A protein surface that mixes greasy patches with charged and polar groups asks two things of a binder: cover the hydrocarbon, and offer partners to the polar groups that lose water along the way. The target here, a TraR/DksA C4-type zinc finger protein from Actinomycetes, presents such a surface, with leucines, glutamines, acids and arginines lying mostly along helices. Facing it is a helical minibinder of 85 residues.

The target sequence: MQDAPQEPARADVERHLADRCEQAAALETSLAADLDAIIRSSVGANADDEHDPEGSTIAFERAQVQALLEQARARRAELSRAMERVRDGSYGTCVSCGQQIAGERLEARPSVPTCIRCAR

The starting binder: DSIERVIEKLKQLIQQLKKLVRKNKKRDQWEFVVEYIFEFLDDHFADDEEVLKLIKKIKELLKEGNPEKVIEALEELLEYIESNR

Predicted structure:
Amino acid sequence: MQDAPQEPARADVERHLADRCEQAAALETSLAADLDAIIRSSVGANADDEHDPEGSTIAFERAQVQALLEQARARRAELSRAMERVRDGSYGTCVSCGQQIAGERLEARPSVPTCIRCAR
Amino acid sequence: DSIERVIEKLKQLIQQLKKLVRKNKKRDQWEFVVEYIFEFLDDHFADDEEVLKLIKKIKELLKEGNPEKVIEALEELLEYIESNR
Repeated sequence: MQDAPQEPARADVERHLADRCEQAAALETSLAADLDAIIRSSVGANADDEHDPEGSTIAFERAQVQALLEQARARRAELSRAMERVRDGSYGTCVSCGQQIAGERLEARPSVPTCIRCAR
Repeated sequence: DSIERVIEKLKQLIQQLKKLVRKNKKRDQWEFVVEYIFEFLDDHFADDEEVLKLIKKIKELLKEGNPEKVIEALEELLEYIESNR
């Protein structure tokens, strides 16, 4: 009857996911502050072309920070959904096909929602 | 969705990592991108035993905190993927 549904223990998985989620949220906050600082500097003084001949580099840096922020938000959302699955008892089950996700895969990527075959 | 698009995206992610290592010394940010790259590779190459072997090698380098070695190993992995497309 008892399949091996939770490896490692459920409480440990939830704690790990929560820690990772907190880390992602902290990164989001830091990146949002970086983005705000970049935007403020581009509105403030016109950059001198002689001393900053790549004034367009501010736009390039902004795009990089925006990409990181989008990635961090997606990571936090995935972690949050994984925590929901722990709480409702479906953690470890592929959301696409219903088969069990391999323990090694969950160990490497605790928030993964799909088995390896459904990931593509 | 084609192998060409996957390779191009991997190149872009490696470039993102390189820029972070050069400009931002905060370990949290460049480690985050490395982990993002692992998930990308897992999504597209999980059936390739050599890719999995290289990912394990890179994970050990990541624990050491040496981003230059991580980048070198990722570039080796990219070359492997390009040679086997």

All the structures and outcomes that follow are computed, with each design judged at its modelled interface, and none is measured. Each round makes one swap in the template, meaning the best design so far, and is compared with it.

Round one tries Q29R in the binder's second helix, and predicted affinity increases. The glutamine simply rests against the target's L27. Arginine lies against target L31, hydrogen-bonds to S30 and forms a salt bridge with D34. Its long stem and charged tip plausibly suit a spot where a leucine sits beside polar groups. R29 joins the template.

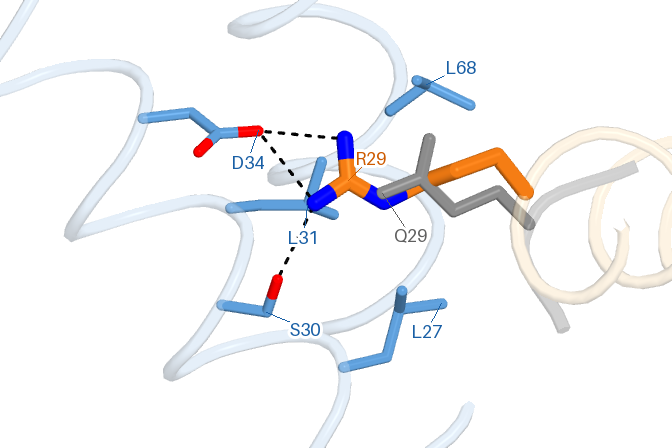
Q29R near the target's L27, S30, L31, D34 and L68, with the old side chain in gray, the new one in orange and target residues in blue. Dashes in these pictures mark polar contacts in a single prediction; the discussion ignores those that don't recur across predictions.

Next comes Y36Q, further along the same helix, which is predicted to boost binding. The tyrosine leans on the target's Q71, while the glutamine only grazes Q71 and R75. The gains appear elsewhere, as binder D43 picks up a salt bridge to target R105 and contact with A119. Removing a bulky ring may let the helix settle better against the target. Q36 is carried forward.

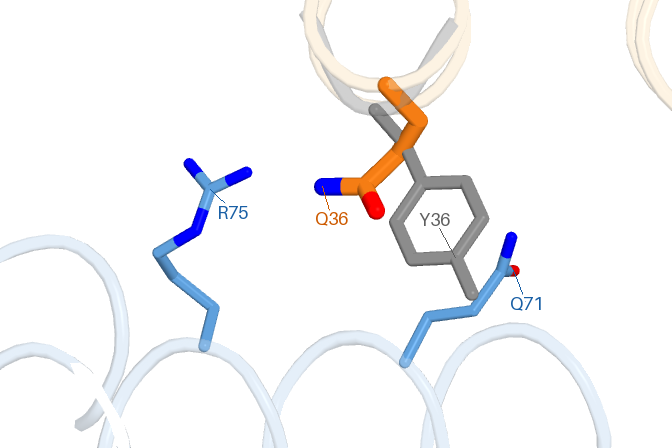
Y36Q beside the target's Q71 and R75.

With D28H, also in the second helix, predicted affinity stays about level. Aspartate and histidine alike only brush the target's L27. Other contacts shuffle: binder F32 meets target L68, for instance, while binder K25 loses its salt bridge to target E61. These changes seem to cancel, and the template keeps D28.

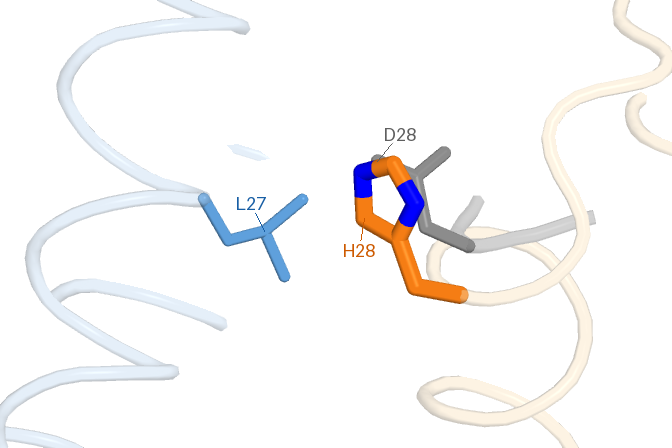
D28H next to the target's L27.

The swap H44R, at the far end of that helix, is expected to hurt. Histidine sits against the target's R120, whereas arginine makes only glancing contact with A119 and R120. A likely reason is that a mostly neutral ring can lie beside a positive side chain that would repel another arginine. Binder K23 gains a salt bridge to target E61, apparently too little to compensate. H44 stays.

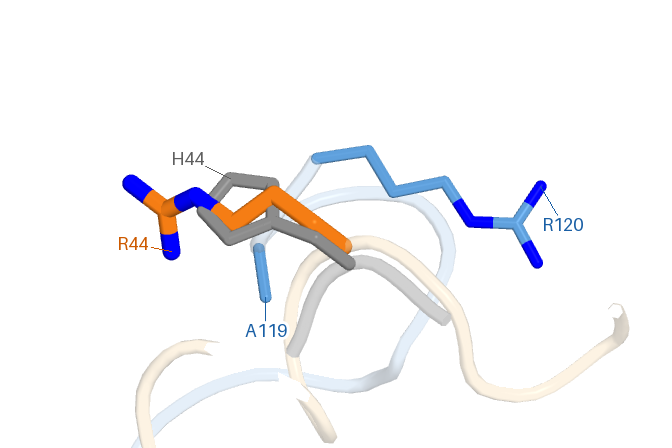
H44R with the target's A119 and R120.

Round five makes I71V in the binder's fourth helix, and predicted affinity is higher. Neither residue has a lasting contact with the target, so the local contacts don't explain the result. Across the binder, Q36 now nestles against the target's Q71 and hydrogen-bonds to it. Trimming one carbon may adjust how the binder's helices sit together. The template takes on V71.

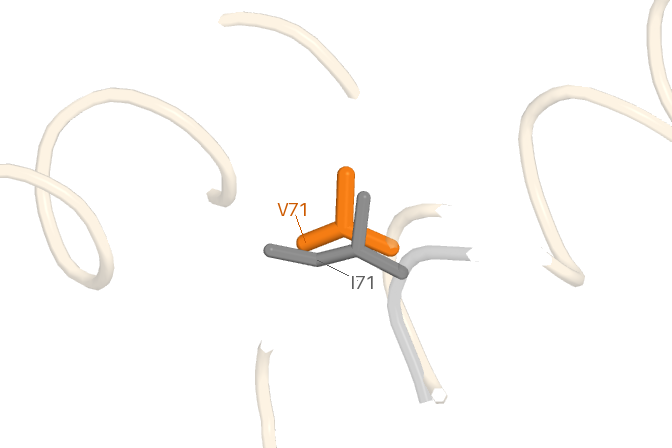
I71V, with no target residue close enough to be drawn.

F32W enlarges a ring in the second helix and is predicted to diminish binding sharply. Phenylalanine fits among the target's L27, Q71, A72 and R75. Tryptophan touches the same residues and even adds a hydrogen bond to Q71, but binder E35 loses its salt bridge to target R75. The bigger ring may crowd the site and disturb that neighboring pair. F32 remains.

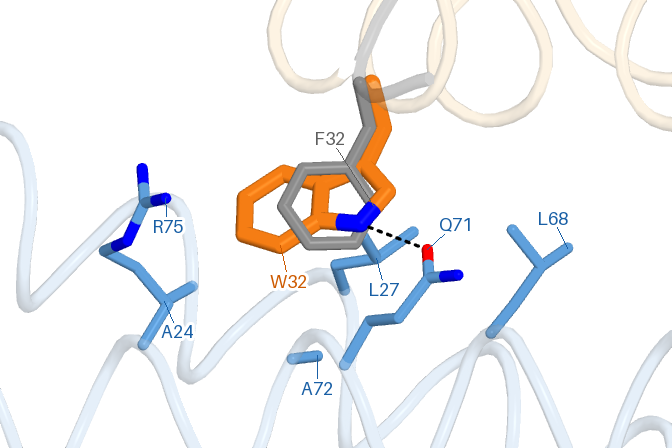
F32W among the target's A24, L27, L68, Q71, A72 and R75.

In the first helix, K23R leaves predicted affinity essentially unchanged. The lysine has no persistent partner in the current template, and arginine forms a salt bridge with the target's E61. Exposed charges are already well served by water, which may be why pairing them brings no clear benefit. The template keeps its lysine.

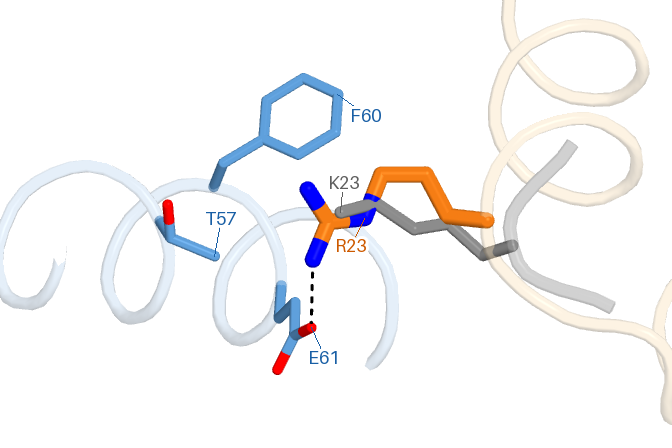
K23R near the target's T57, F60 and E61.

Round eight tests F32V, and predicted affinity decreases steeply. Valine touches the target's L27, L68 and Q71 but gives up the ring's contacts with A72 and R75. Binder E39 also ends up near the like charge of target E78. A short, branched side chain is still greasy, but it probably cannot fill the space that phenylalanine does. The swap is dropped.

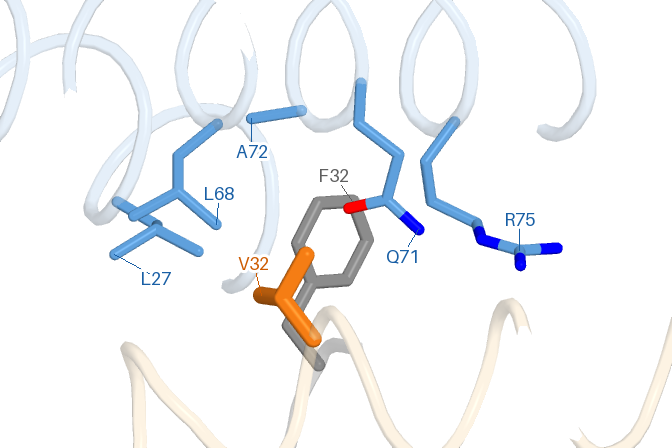
F32V with the target's L27, L68, Q71, A72 and R75.

For Q16K, in the first helix, predicted affinity is lower. Both side chains hydrogen-bond to the target's Q71, so the difference seems to lie around that bond. Binder Q36 no longer lies snugly against Q71, and binder R29 shifts toward target S30, losing a contact it has by now made with L68. Glutamine may hold this neighborhood in a better arrangement, and it stays.

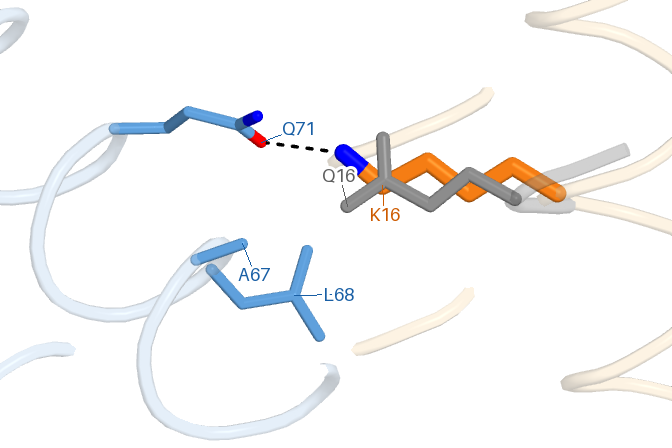
Q16K beside the target's A67, L68 and Q71.

Putting a small amide in place of the second helix's ring, F32N, is expected to hurt a great deal. Asparagine keeps contact with the target's L27 and hydrogen-bonds to R75, and binder E35 comes to rest against R75 as well. But the ring's contacts with Q71 and A72 are gone, and a polar bond seems a poor trade for that broad cover. The template is unchanged.

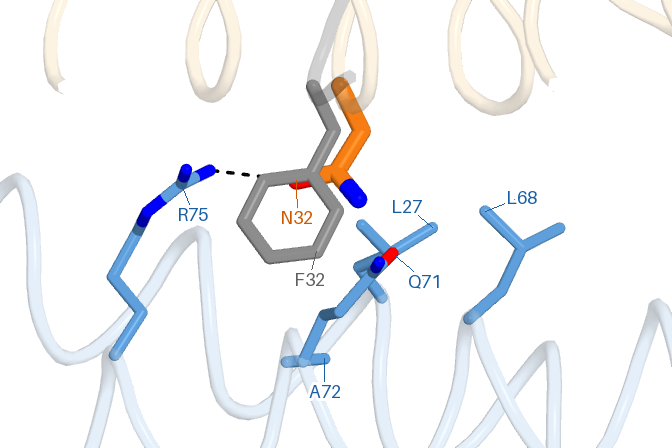
F32N amid the target's L27, L68, Q71, A72 and R75.

F32D places a charge at the same spot, and predicted affinity is again far lower. Aspartate touches the target's L27 and forms a salt bridge with R75, while leaving Q71 and A72 behind. Taking a charge out of water is costly, but the shortcoming it shares with valine and asparagine is probably size. Since tryptophan also fares badly, the site appears to select for phenylalanine's particular shape, and F32 is retained.

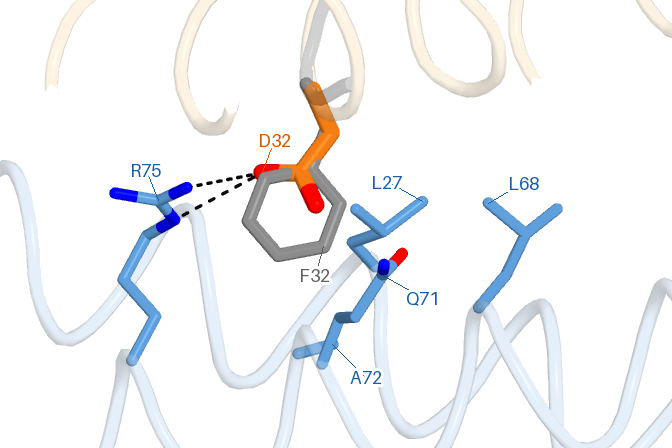
F32D and the target's L27, L68, Q71, A72 and R75.

Round twelve brings R29M, which is predicted to diminish binding. Methionine preserves the arginine's contact with the target's L31, but loses L68, the hydrogen bond to S30 and the salt bridge to D34. Read alongside the original glutamine, this suggests that neither a greasy chain nor a neutral polar tip matches arginine's combination of reach and charge. R29 holds its place.

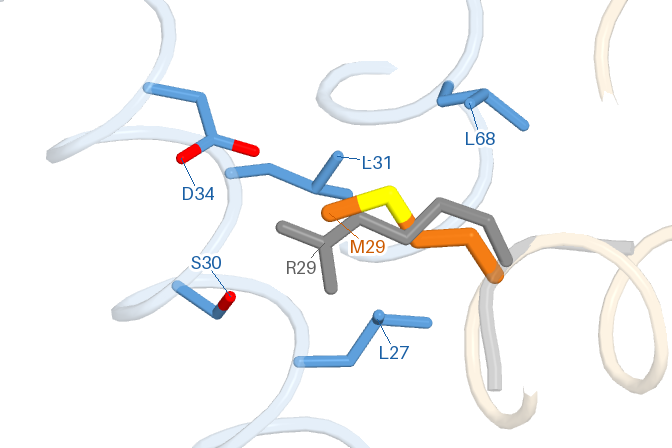
R29M facing the target's L27, S30, L31, D34 and L68.

Back in the first helix, Q16V is tried, and predicted affinity decreases. Valine cannot make the glutamine's hydrogen bond to the target's Q71 and only skims Q64. As with lysine, binder R29 slips off target L68 and binder Q36 loosens against Q71. Because lysine keeps the hydrogen bond and still loses ground, these shared shifts may matter more than the bond alone. Q16 is kept.

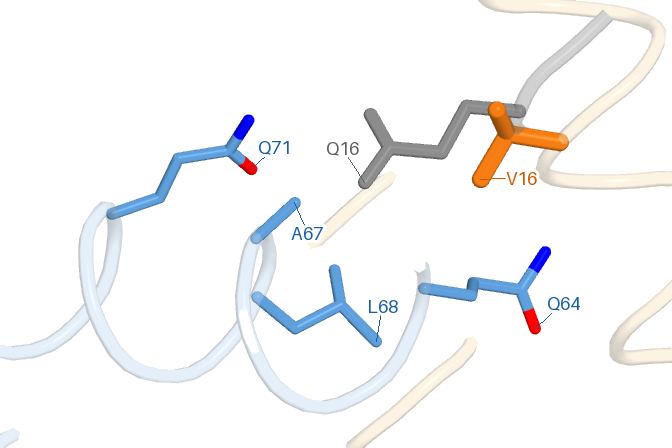
Q16V near the target's Q64, A67, L68 and Q71.

K19D reverses a charge one turn along that helix, with little effect on predicted affinity. Lysine hardly reaches the target's Q64, and aspartate just brushes F60 and Q64. With no charged partner for either, the sign seems unimportant here. The template continues with K19.

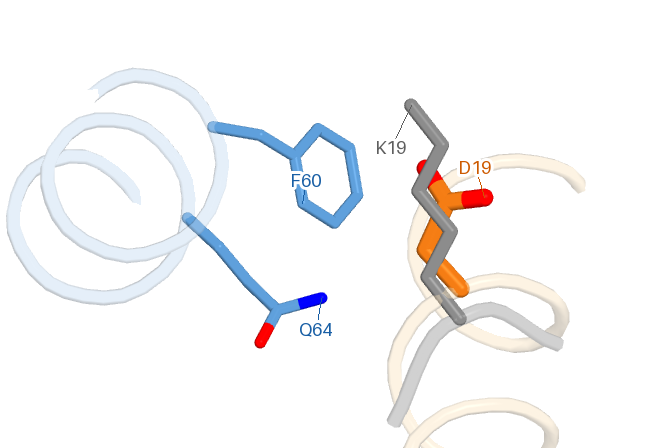
K19D alongside the target's F60 and Q64.

Q36Y restores the starting residue in the second helix and is expected to hurt severely. Tyrosine still leans on the target's Q71 but lacks the glutamine's hydrogen bond to it. Binder K25 loses target E61, R29 loses L68, and E39 sits near the like-charged E78, although binder A46 gains contact with target I116. As in round two, the ring seems to affect how the whole helix is seated. Q36 stays in the template.

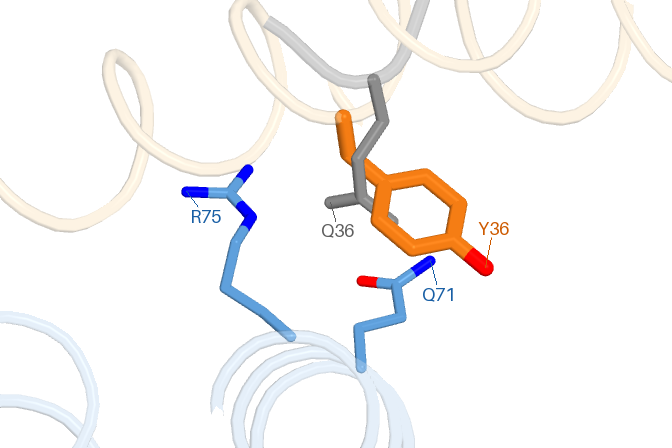
Q36Y by the target's Q71 and R75.

Lengthening an acid in the second helix, D28E, is expected to make no real difference. Both versions make only passing contact with the target's L27. Together with the histidine result, this points to a tolerant position at the rim of the interface. D28 is left as it is.

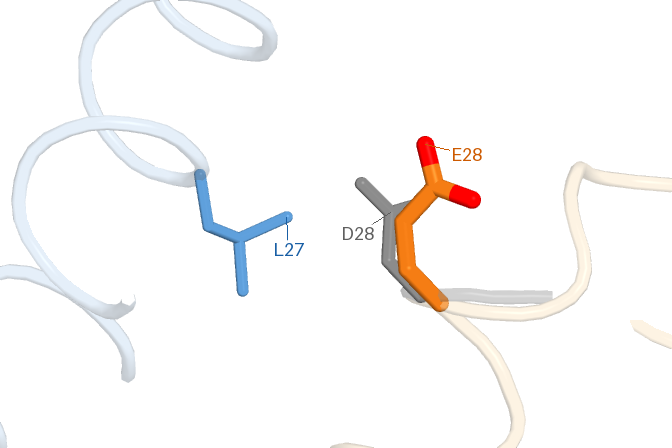
D28E close to the target's L27.

Round seventeen changes the binder's first residue with D1S, and predicted affinity holds steady. Neither side chain in this terminal loop engages the target in a sustained way, so removing the charge presumably goes unnoticed. The swap is not adopted.

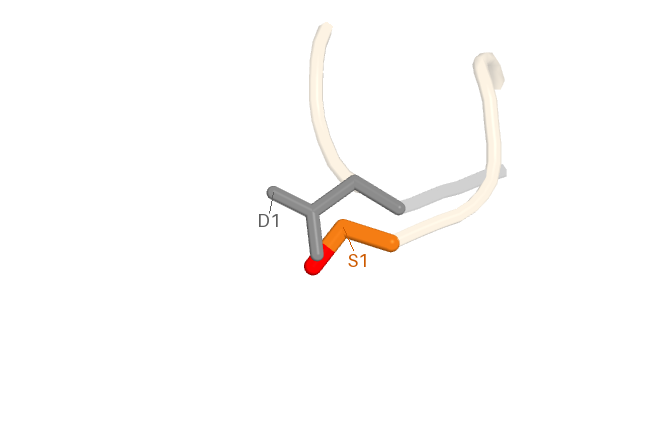
D1S, with no target residue near enough to appear.

After D42E, in the second helix, predicted affinity is much the same. Aspartate forms a salt bridge with the target's R105, which the longer glutamate abandons for a faint touch on I116. Binder A46 gains contact with I116, and this may offset the loss. The template retains D42.

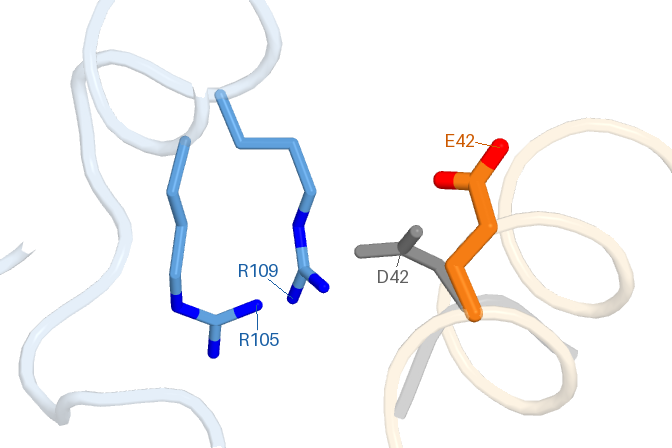
D42E with the target's R105 and R109.

The swap I58V, in the third helix, is predicted to neither boost nor diminish binding. Neither residue has a regular contact with the target, and no change shows up elsewhere in the interface. The same trimming therefore need not act alike at different positions in the binder. I58 remains.

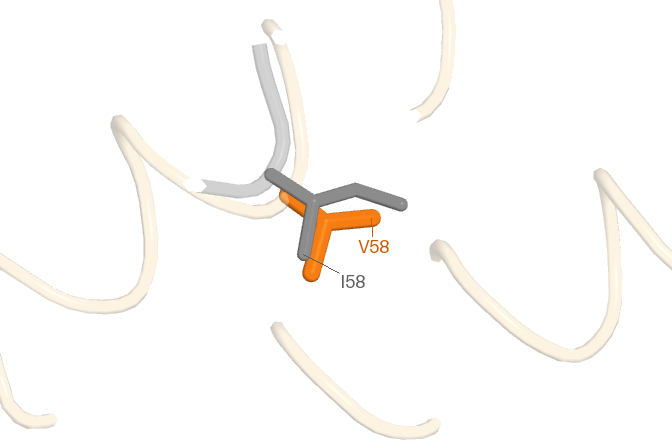
I58V, which has no target residue within drawing range.

The best design overall is the template from round five, carrying Q29R, Y36Q and I71V. Its predicted affinity is far higher than that of the starting binder, and its interface is modelled with confidence.

The final binder: DSIERVIEKLKQLIQQLKKLVRKNKKRDRWEFVVEQIFEFLDDHFADDEEVLKLIKKIKELLKEGNPEKVVEALEELLEYIESNR

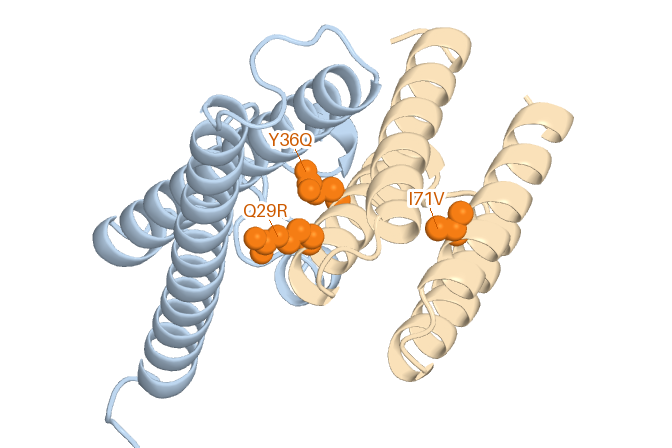
The whole final complex, with the target in pale blue, the binder in pale orange and the side chains that differ from the start as orange spheres.

For this target, the predictions favor an interface built on the binder's second helix. Position 32 wants phenylalanine, set among the target's L27, Q71, A72 and R75, and the larger, smaller and polar alternatives tried all do much worse. Position 29 wants arginine, covering target L31 and L68 while reaching S30 and D34. Glutamines at binder positions 16 and 36 suit the target's Q71, and valine at binder position 71 appears to help indirectly.

Around this center, the models place binder acids against target arginines: E35 with R20 and R75, E39 with R75, D42 with R105, and D43 with R105 and R109. Of these only D42 is varied, and its salt bridge can be traded for other contacts. Binder H44 rests on target R120, binder L20 covers target Q64 and L68, and binder K25 pairs with target E61. Binder positions 1, 19, 23, 28 and 58 tolerate the swaps tried.

The predictions argue against tyrosine at binder position 36, arginine at 44, methionine at 29, and lysine or valine at 16. Above all, they discourage giving up a well-fitted ring for an extra hydrogen bond or salt bridge.